A leucine on one strand of the target, a bacterial DUF6876 domain-containing protein, gives this site its character: a loop and a helix of our 63-residue minibinder both rest against it. Every structure and every verdict on binding here comes from prediction, and none from experiment.

The target sequence: MLNPQELQANLAYFTGTTTWYRYRLGVAVLGYYTDGVQYLAENAECYWLLGDIFIAQQLESIRQEPFQVWELKVADSAGTLTANDGNTTTIFNKEISVTDFPLQSMTLYVEWSNMEGRDMPVLLLPSEH

The starting binder: QKVDERAFKIYLFKLYMKAEKNYEDGNYNLKKEDYEFDENFDASEYFTPGQIDALRTLFLYLQ

This is the structural model for those sequences.
Amino acid sequence: MLNPQELQANLAYFTGTTTWYRYRLGVAVLGYYTDGVQYLAENAECYWLLGDIFIAQQLESIRQEPFQVWELKVADSAGTLTANDGNTTTIFNKEISVTDFPLQSMTLYVEWSNMEGRDMPVLLLPSEH
Amino acid sequence: QKVDERAFKIYLFKLYMKAEKNYEDGNYNLKKEDYEFDENFDASEYFTPGQIDALRTLFLYLQ
């Protein structure tokens, strides 16, 4: 695993995507993620974070928001995962009692878009928007 | 924080059945008994630990 400074620096180089990776719950596709998110998931070992975000999209209060800002904050090995509607309205809050996520904060966007003929969530880095 | 673990296990089973049958089988005409809870169902064979944790959060939201 890269040190946190290298990880943070490398994320900035993802300014668009060439691949949309499928996130699966069993055989079901719950959504898609970009090259930058794939890099993050592998190098920060945080597929659990993708799971939290994509599974949360099953809630109507969340999936009804076409654009969402997700933020993971880590302090003292504890995390807080929140989402808002791109404005000031919080639509999700989860306390994470223990995490070894390597950065103190991470912001991700969800954008609902037509993917493979269906309206589906796409998870991307802010730099890729 | 405390979840009814049997209700959660049944929820995971039903979610698995819907996901697998809707996506792989192409056959959506399931009978009621096809959805009857299988006491031998092991969610860990189909979902990762992180997914089960995420599904637990979702289940609590739906309560």

That leucine is target Leu25. Binder helix 2 lies across it and the target's Ile55, Leu59 and Phe92, while helix 1 and the following loop reach target Val27 and Ala28. Each design is made from the template, meaning the best binder so far.

We begin with Y23D and G50D. Binder Tyr23, in the loop, rests on target Val27 and Ala28, and Gly50, in helix 2, grazes target Trp48. The ranking is essentially unchanged, so the template stays. Asp23 has no lasting contact, but Asp50 leans on Trp48 and binder Asp25 gains a backbone hydrogen bond to target Arg118. Losses and gains may cancel.

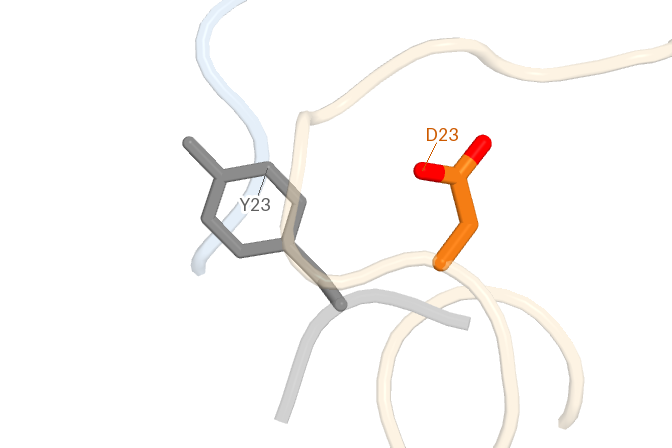
Y23D, with no target residue near enough to draw; close-ups show old side chains in gray, new ones in orange and target residues in blue. The close-ups each come from a single predicted structure, whose polar contacts are dashed; the description keeps to bonds found in a majority of the models.

Next come Y23P and E24D, which replace the same tyrosine over target Val27 and Ala28 and its loop neighbor Glu24, a residue with no stable partner. Predicted affinity rises, and this becomes the template. Pro23 keeps the Ala28 contact, Asp24 forms a salt bridge with target Arg118, and binder Tyr28 now meets target Gln58. Proline may stiffen the loop while the shorter acid positions its charge, but their contributions cannot be separated here.

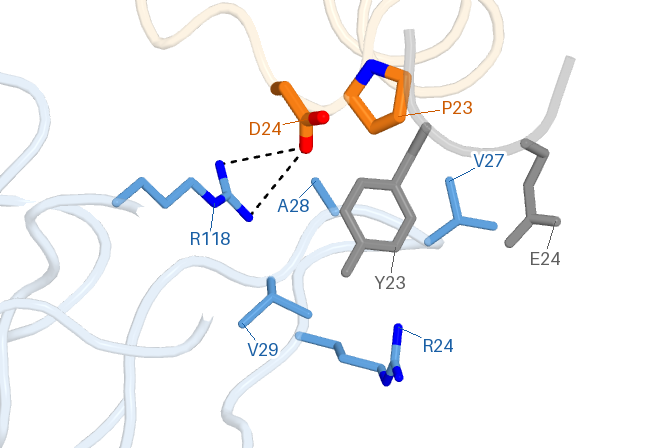
Y23P and E24D with target Arg24, Val27, Ala28, Val29 and Arg118.

P23L and L55F change the proline on target Ala28 and a helix 2 leucine that lies against target Leu25 and Ile55. The design ranks far worse and is dropped. Leu23 loses hold of the target, although binder Tyr28 picks up Ala28, and Phe55 keeps the leucine's partners. A looser loop or a crowded ring could be responsible.

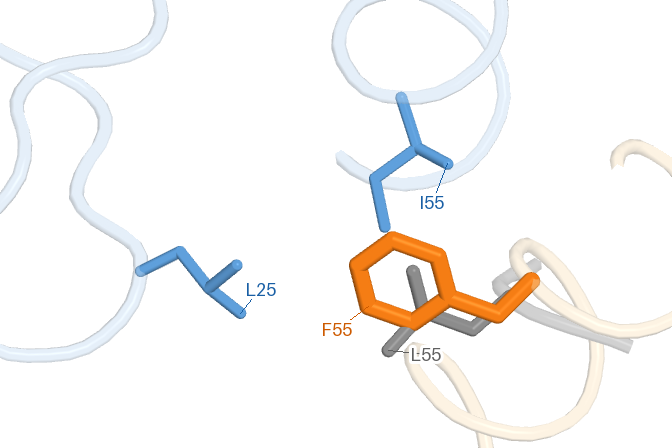
L55F beside target Leu25 and Ile55.

Q51F and A54T both lie in helix 2. Gln51 hydrogen-bonds to the target's Tyr23 and Arg24 backbone and touches its Leu25 and Ile55, while Ala54 sits against target Asp52 and Ile55. Predicted affinity falls sharply, and the template stands. The model cannot place this binder reliably, so we reason from chemistry: phenylalanine cannot supply glutamine's hydrogen bonds, and branched threonine may need more room than alanine.

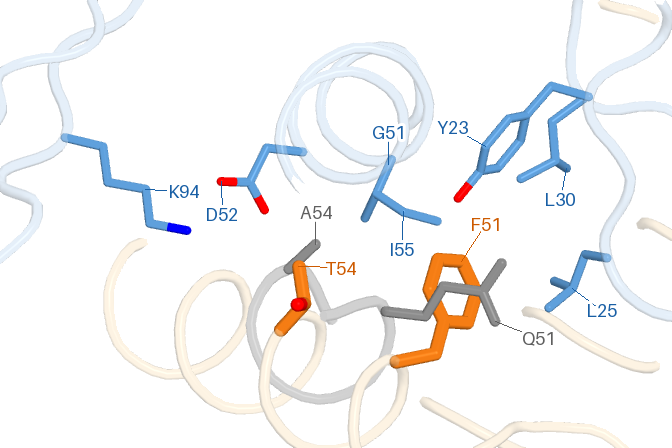
Q51F and A54T among target residues including Tyr23, Leu25, Asp52 and Ile55.

In the loop, D24G and G26N replace the partner of target Arg118 and a glycine that brushes target Gln58 and Arg63. The pair comes out behind in the prediction and is not kept. Asn26 hydrogen-bonds to both of those neighbors, but Gly24 offers Arg118 only a backbone hydrogen bond, and binder Pro23 leaves target Ala28. The new bonds apparently do not repay these losses.

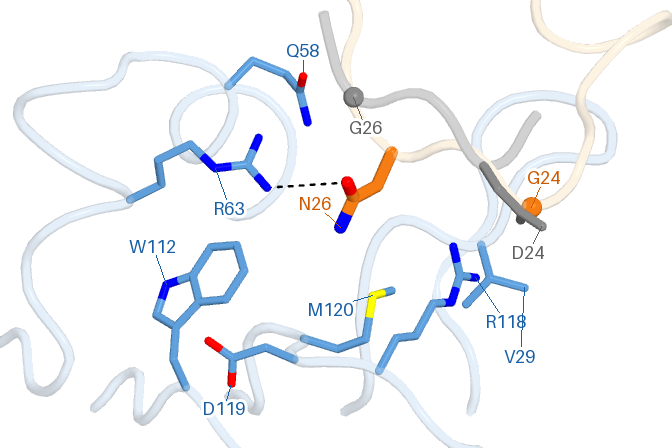
D24G and G26N with nearby target residues, including Gln58, Arg63 and Arg118.

Now consider D24A with A54S, changing the aspartate paired with target Arg118 and the alanine on target Asp52 and Ile55. The predicted effect is negative, so we keep the template. Ser54 adds hydrogen bonds to Asp52, while Ala24 trades the salt bridge for a backbone hydrogen bond and binder Pro23 again slips off target Ala28. The lost charge is a plausible cause.

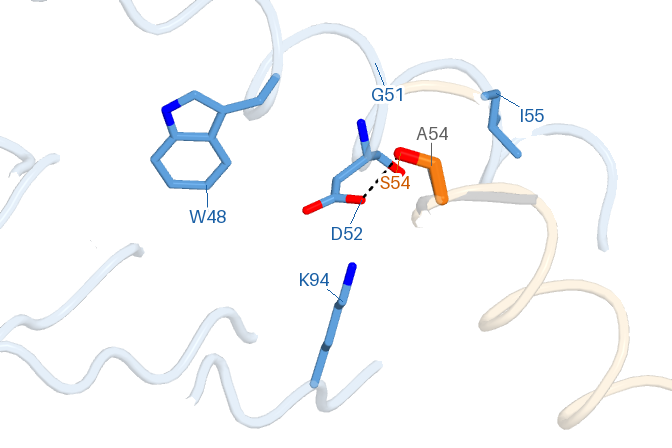
A54S with target Trp48, Gly51, Asp52, Ile55 and Lys94.

Y28F and A54Y alter the loop tyrosine on target Gln58 and that same alanine against target Asp52 and Ile55. By the model, this binder is far less likely to bind, and it is set aside. No trustworthy complex emerges. Fitting a tyrosine into an alanine's space seems more disruptive than removing a hydroxyl, though this design cannot settle the matter.

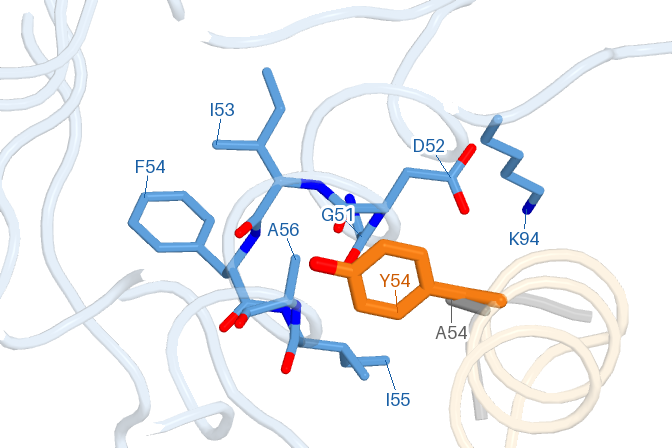
A54Y overlaid on the earlier pose, near target residues including Asp52, Ile55 and Lys94.

A19T and Y28T put threonine in place of Ala19, which just reaches target Val27 from helix 1, and Tyr28, which lies on target Gln58. The result ranks far below the template, which stays. The binder shifts: Thr19 meets target Ala28, Thr28 holds nothing steadily, and binder Pro23 and Asp24 lose their packing and salt bridge, respectively. A large side chain at position 28 may help seat the whole loop.

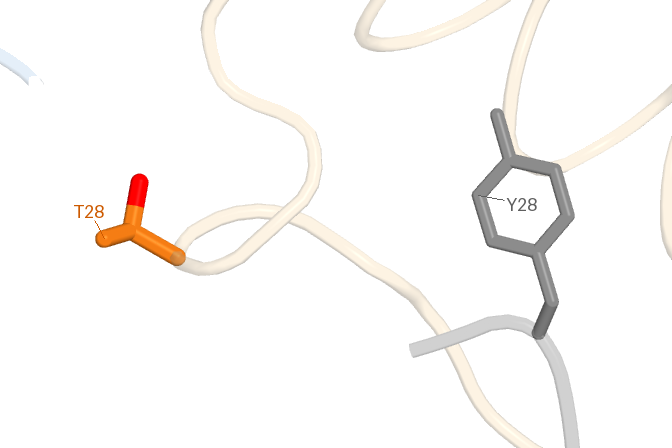
Y28T with the old binder overlaid on the new pose and no target residue within drawing range.

G50F and Q51S act on neighbors in helix 2. Gly50 has no regular contact in this template, whereas Gln51 bonds to target Tyr23 and Arg24 and lies against Leu25 and Ile55. The predicted effect is strongly negative, and neither is retained. The binder's placement is too uncertain to read contacts. Serine may be too short to do glutamine's job, or the added ring may clash.

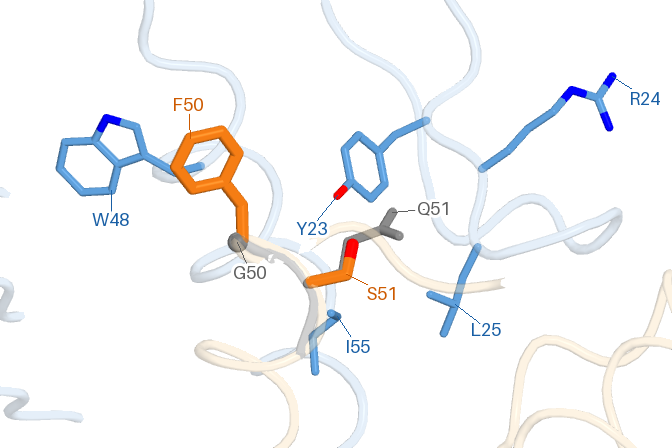
G50F and Q51S with target Tyr23, Arg24, Leu25, Trp48 and Ile55.

With D24F and G26S, we return to the aspartate on target Arg118 and the glycine skimming target Gln58 and Arg63. Predicted affinity falls, leaving the template in place. Phe24 turns to target Leu25, Leu30 and Gln58, Ser26 finds no stable partner, and binder Tyr28 loses Gln58. The new ring seems to compete for the tyrosine's place while giving up the salt bridge.

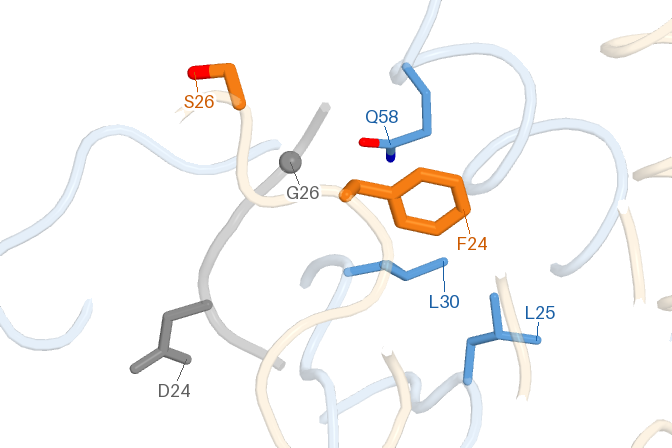
D24F and G26S with target Leu25, Leu30 and Gln58, the old binder overlaid on the new pose.

D24Y changes only the binder's partner for target Arg118. It comes out far behind in the prediction and is discarded. Tyr24 still lies against the arginine but cannot pair with its charge. Because this mutation stands alone, it suggests that simply touching Arg118 is no substitute for a small acid.

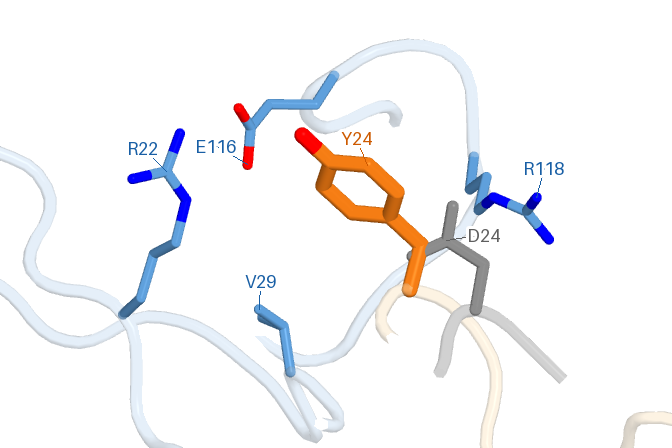
D24Y with target Arg22, Val29, Glu116 and Arg118, the old binder overlaid on the new pose.

Y28F and F47Y remove a hydroxyl from the loop ring on target Gln58 and add one to the loop ring on target Leu25. This design ranks better and takes over as template. Phe28 touches target Leu25, Leu30 and Gln58, while Tyr47 stays on Leu25. Backbone hydrogen bonds link binder Gly26 and Phe28 to Gln58, and Asp24 to target Arg118, although the salt bridge and the Pro23 contact with target Ala28 lapse. The less polar ring at 28 may suit the leucines, but either mutation could contribute.

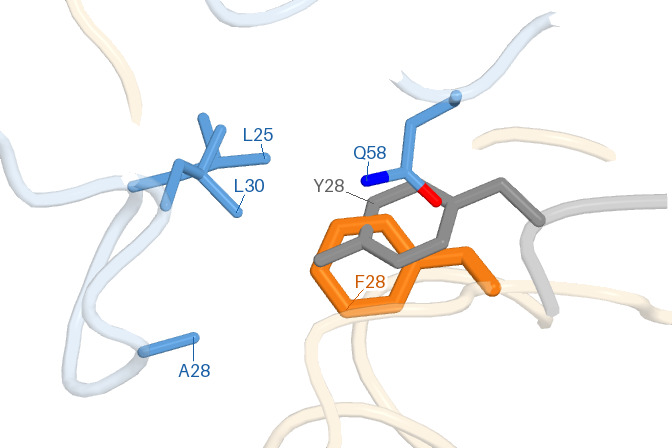
Y28F beside target Leu25, Ala28, Leu30 and Gln58.

F28V then puts valine where that ring meets target Leu25, Leu30 and Gln58. The model finds binding less likely, so Phe28 stays. Val28 keeps its contacts with Gln58 but reaches neither leucine, and binder Gly26 loses its bond to Gln58. This position appears to need reach as well as hydrophobicity.

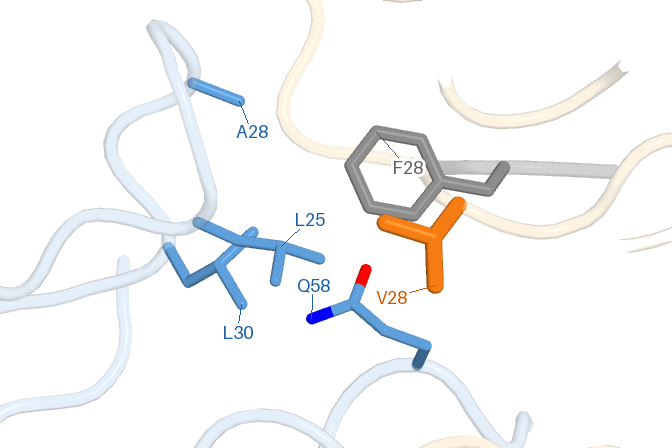
F28V beside target Leu25, Ala28, Leu30 and Gln58.

A19L enlarges the helix 1 alanine that only grazes target Val27. The predicted effect is positive, and Leu19 joins the template. It rests on target Leu25 and Ala28, probably burying more nonpolar surface. The binder loop adjusts too: Pro23 regains Ala28 and Asp24 its salt bridge, while the backbone bonds of Asp24 and Gly26 and the Phe28 contact with target Leu30 disappear.

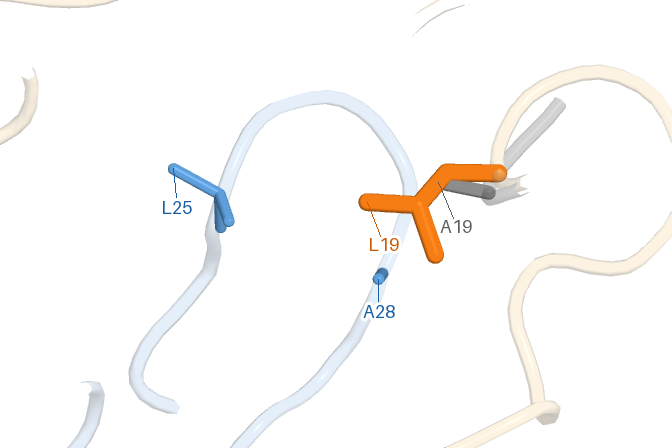
A19L with target Leu25 and Ala28.

In helix 2, L55I and T57L replace the leucine on target Leu25 and Ile55 and a threonine that touches target Phe92 and hydrogen-bonds to target Lys94. Predicted affinity drops steeply, and the template holds. There is no dependable pose to inspect. Isoleucine branches closer to the backbone and may fit poorly, while leucine lacks threonine's hydroxyl; either could matter.

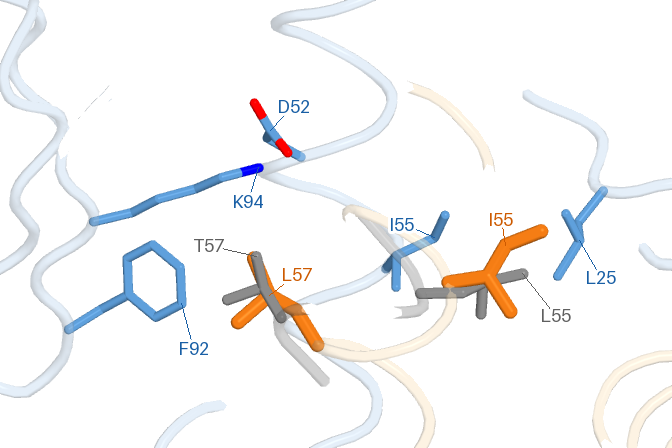
L55I and T57L overlaid on the earlier pose, with target Leu25, Asp52, Ile55, Phe92 and Lys94.

D24K reverses the charge of the loop residue paired with target Arg118. It ranks far worse, and Asp24 is retained. Lys24 has no settled contact, the binder moves, and its Pro23 parts from target Ala28. Repulsion between lysine and arginine is a likely explanation.

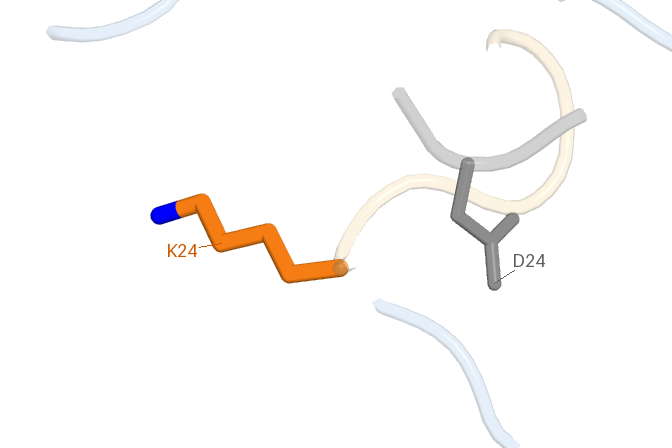
D24K with the old binder overlaid on the new pose and no target residue close enough to show.

A54S now appears alone, at the helix 2 alanine facing target Asp52 and Ile55. The prediction is about level, and the template keeps alanine. Ser54 preserves the packing and hydrogen-bonds to the side chain and backbone of Asp52, perhaps just repaying the cost of taking a hydroxyl out of water. This points to D24A as the liability in the earlier pairing, although the template has since changed.

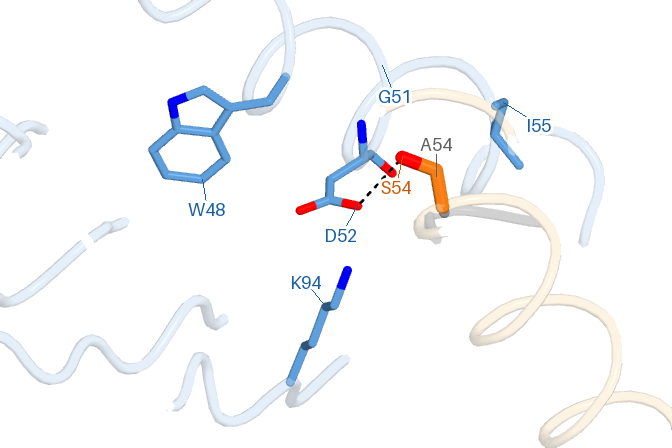
A54S among target Trp48, Gly51, Asp52, Ile55 and Lys94.

D24E and F28M lengthen the acid paired with target Arg118 and replace the ring on target Leu25 and Gln58 with a flexible chain. The design comes out behind in the prediction and is not adopted. Glu24 touches Arg118 and makes a backbone hydrogen bond to it, but no salt bridge, while Met28 reaches target Leu25, Leu30 and Gln58. The longer acid may misplace its charge, or methionine may pack less firmly than a ring.

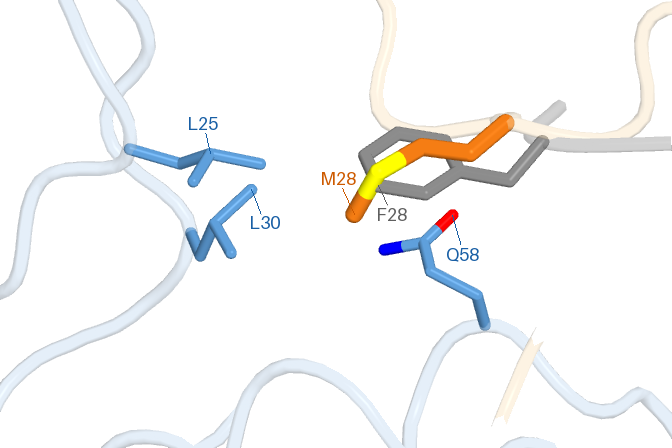
F28M with target Leu25, Leu30 and Gln58.

The best design overall is therefore the template established by A19L, which also carries Y23P, E24D, Y28F and F47Y. It ranks far better than the start, and its interface is predicted with confidence.

Its sequence: QKVDERAFKIYLFKLYMKLEKNPDDGNFNLKKEDYEFDENFDASEYYTPGQIDALRTLFLYLQ

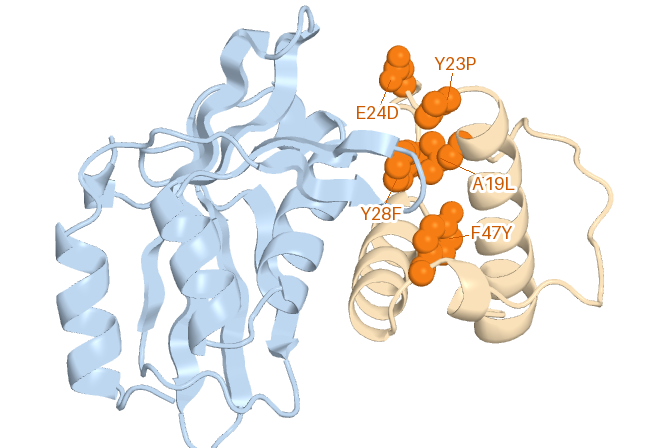
The whole final complex, with the target pale blue, the binder pale orange and side chains that differ from the start as orange spheres.

What does this target want from a binder? The predictions favor hydrophobic cover around target Leu25, supplied by leucines at binder positions 19 and 55, phenylalanine at 28 and an aromatic ring at 47. In helix 2, they favor keeping Gln51 for its hydrogen bonds, a small alanine or serine at 54, and Thr57 beside target Lys94, although positions 51, 55 and 57 were changed only in pairs. Binder Asp53 pairs with target Lys94, and binder Leu58, Tyr61 and Leu62 cover target Leu59, but none of these was varied.

In the loop, the predictions favor proline at 23 together with aspartate at 24, facing target Arg118, and give no reason to replace Gly26. They argue against a positive or aromatic residue at 24, a short branched one at 28 and, less directly, bulk at 54.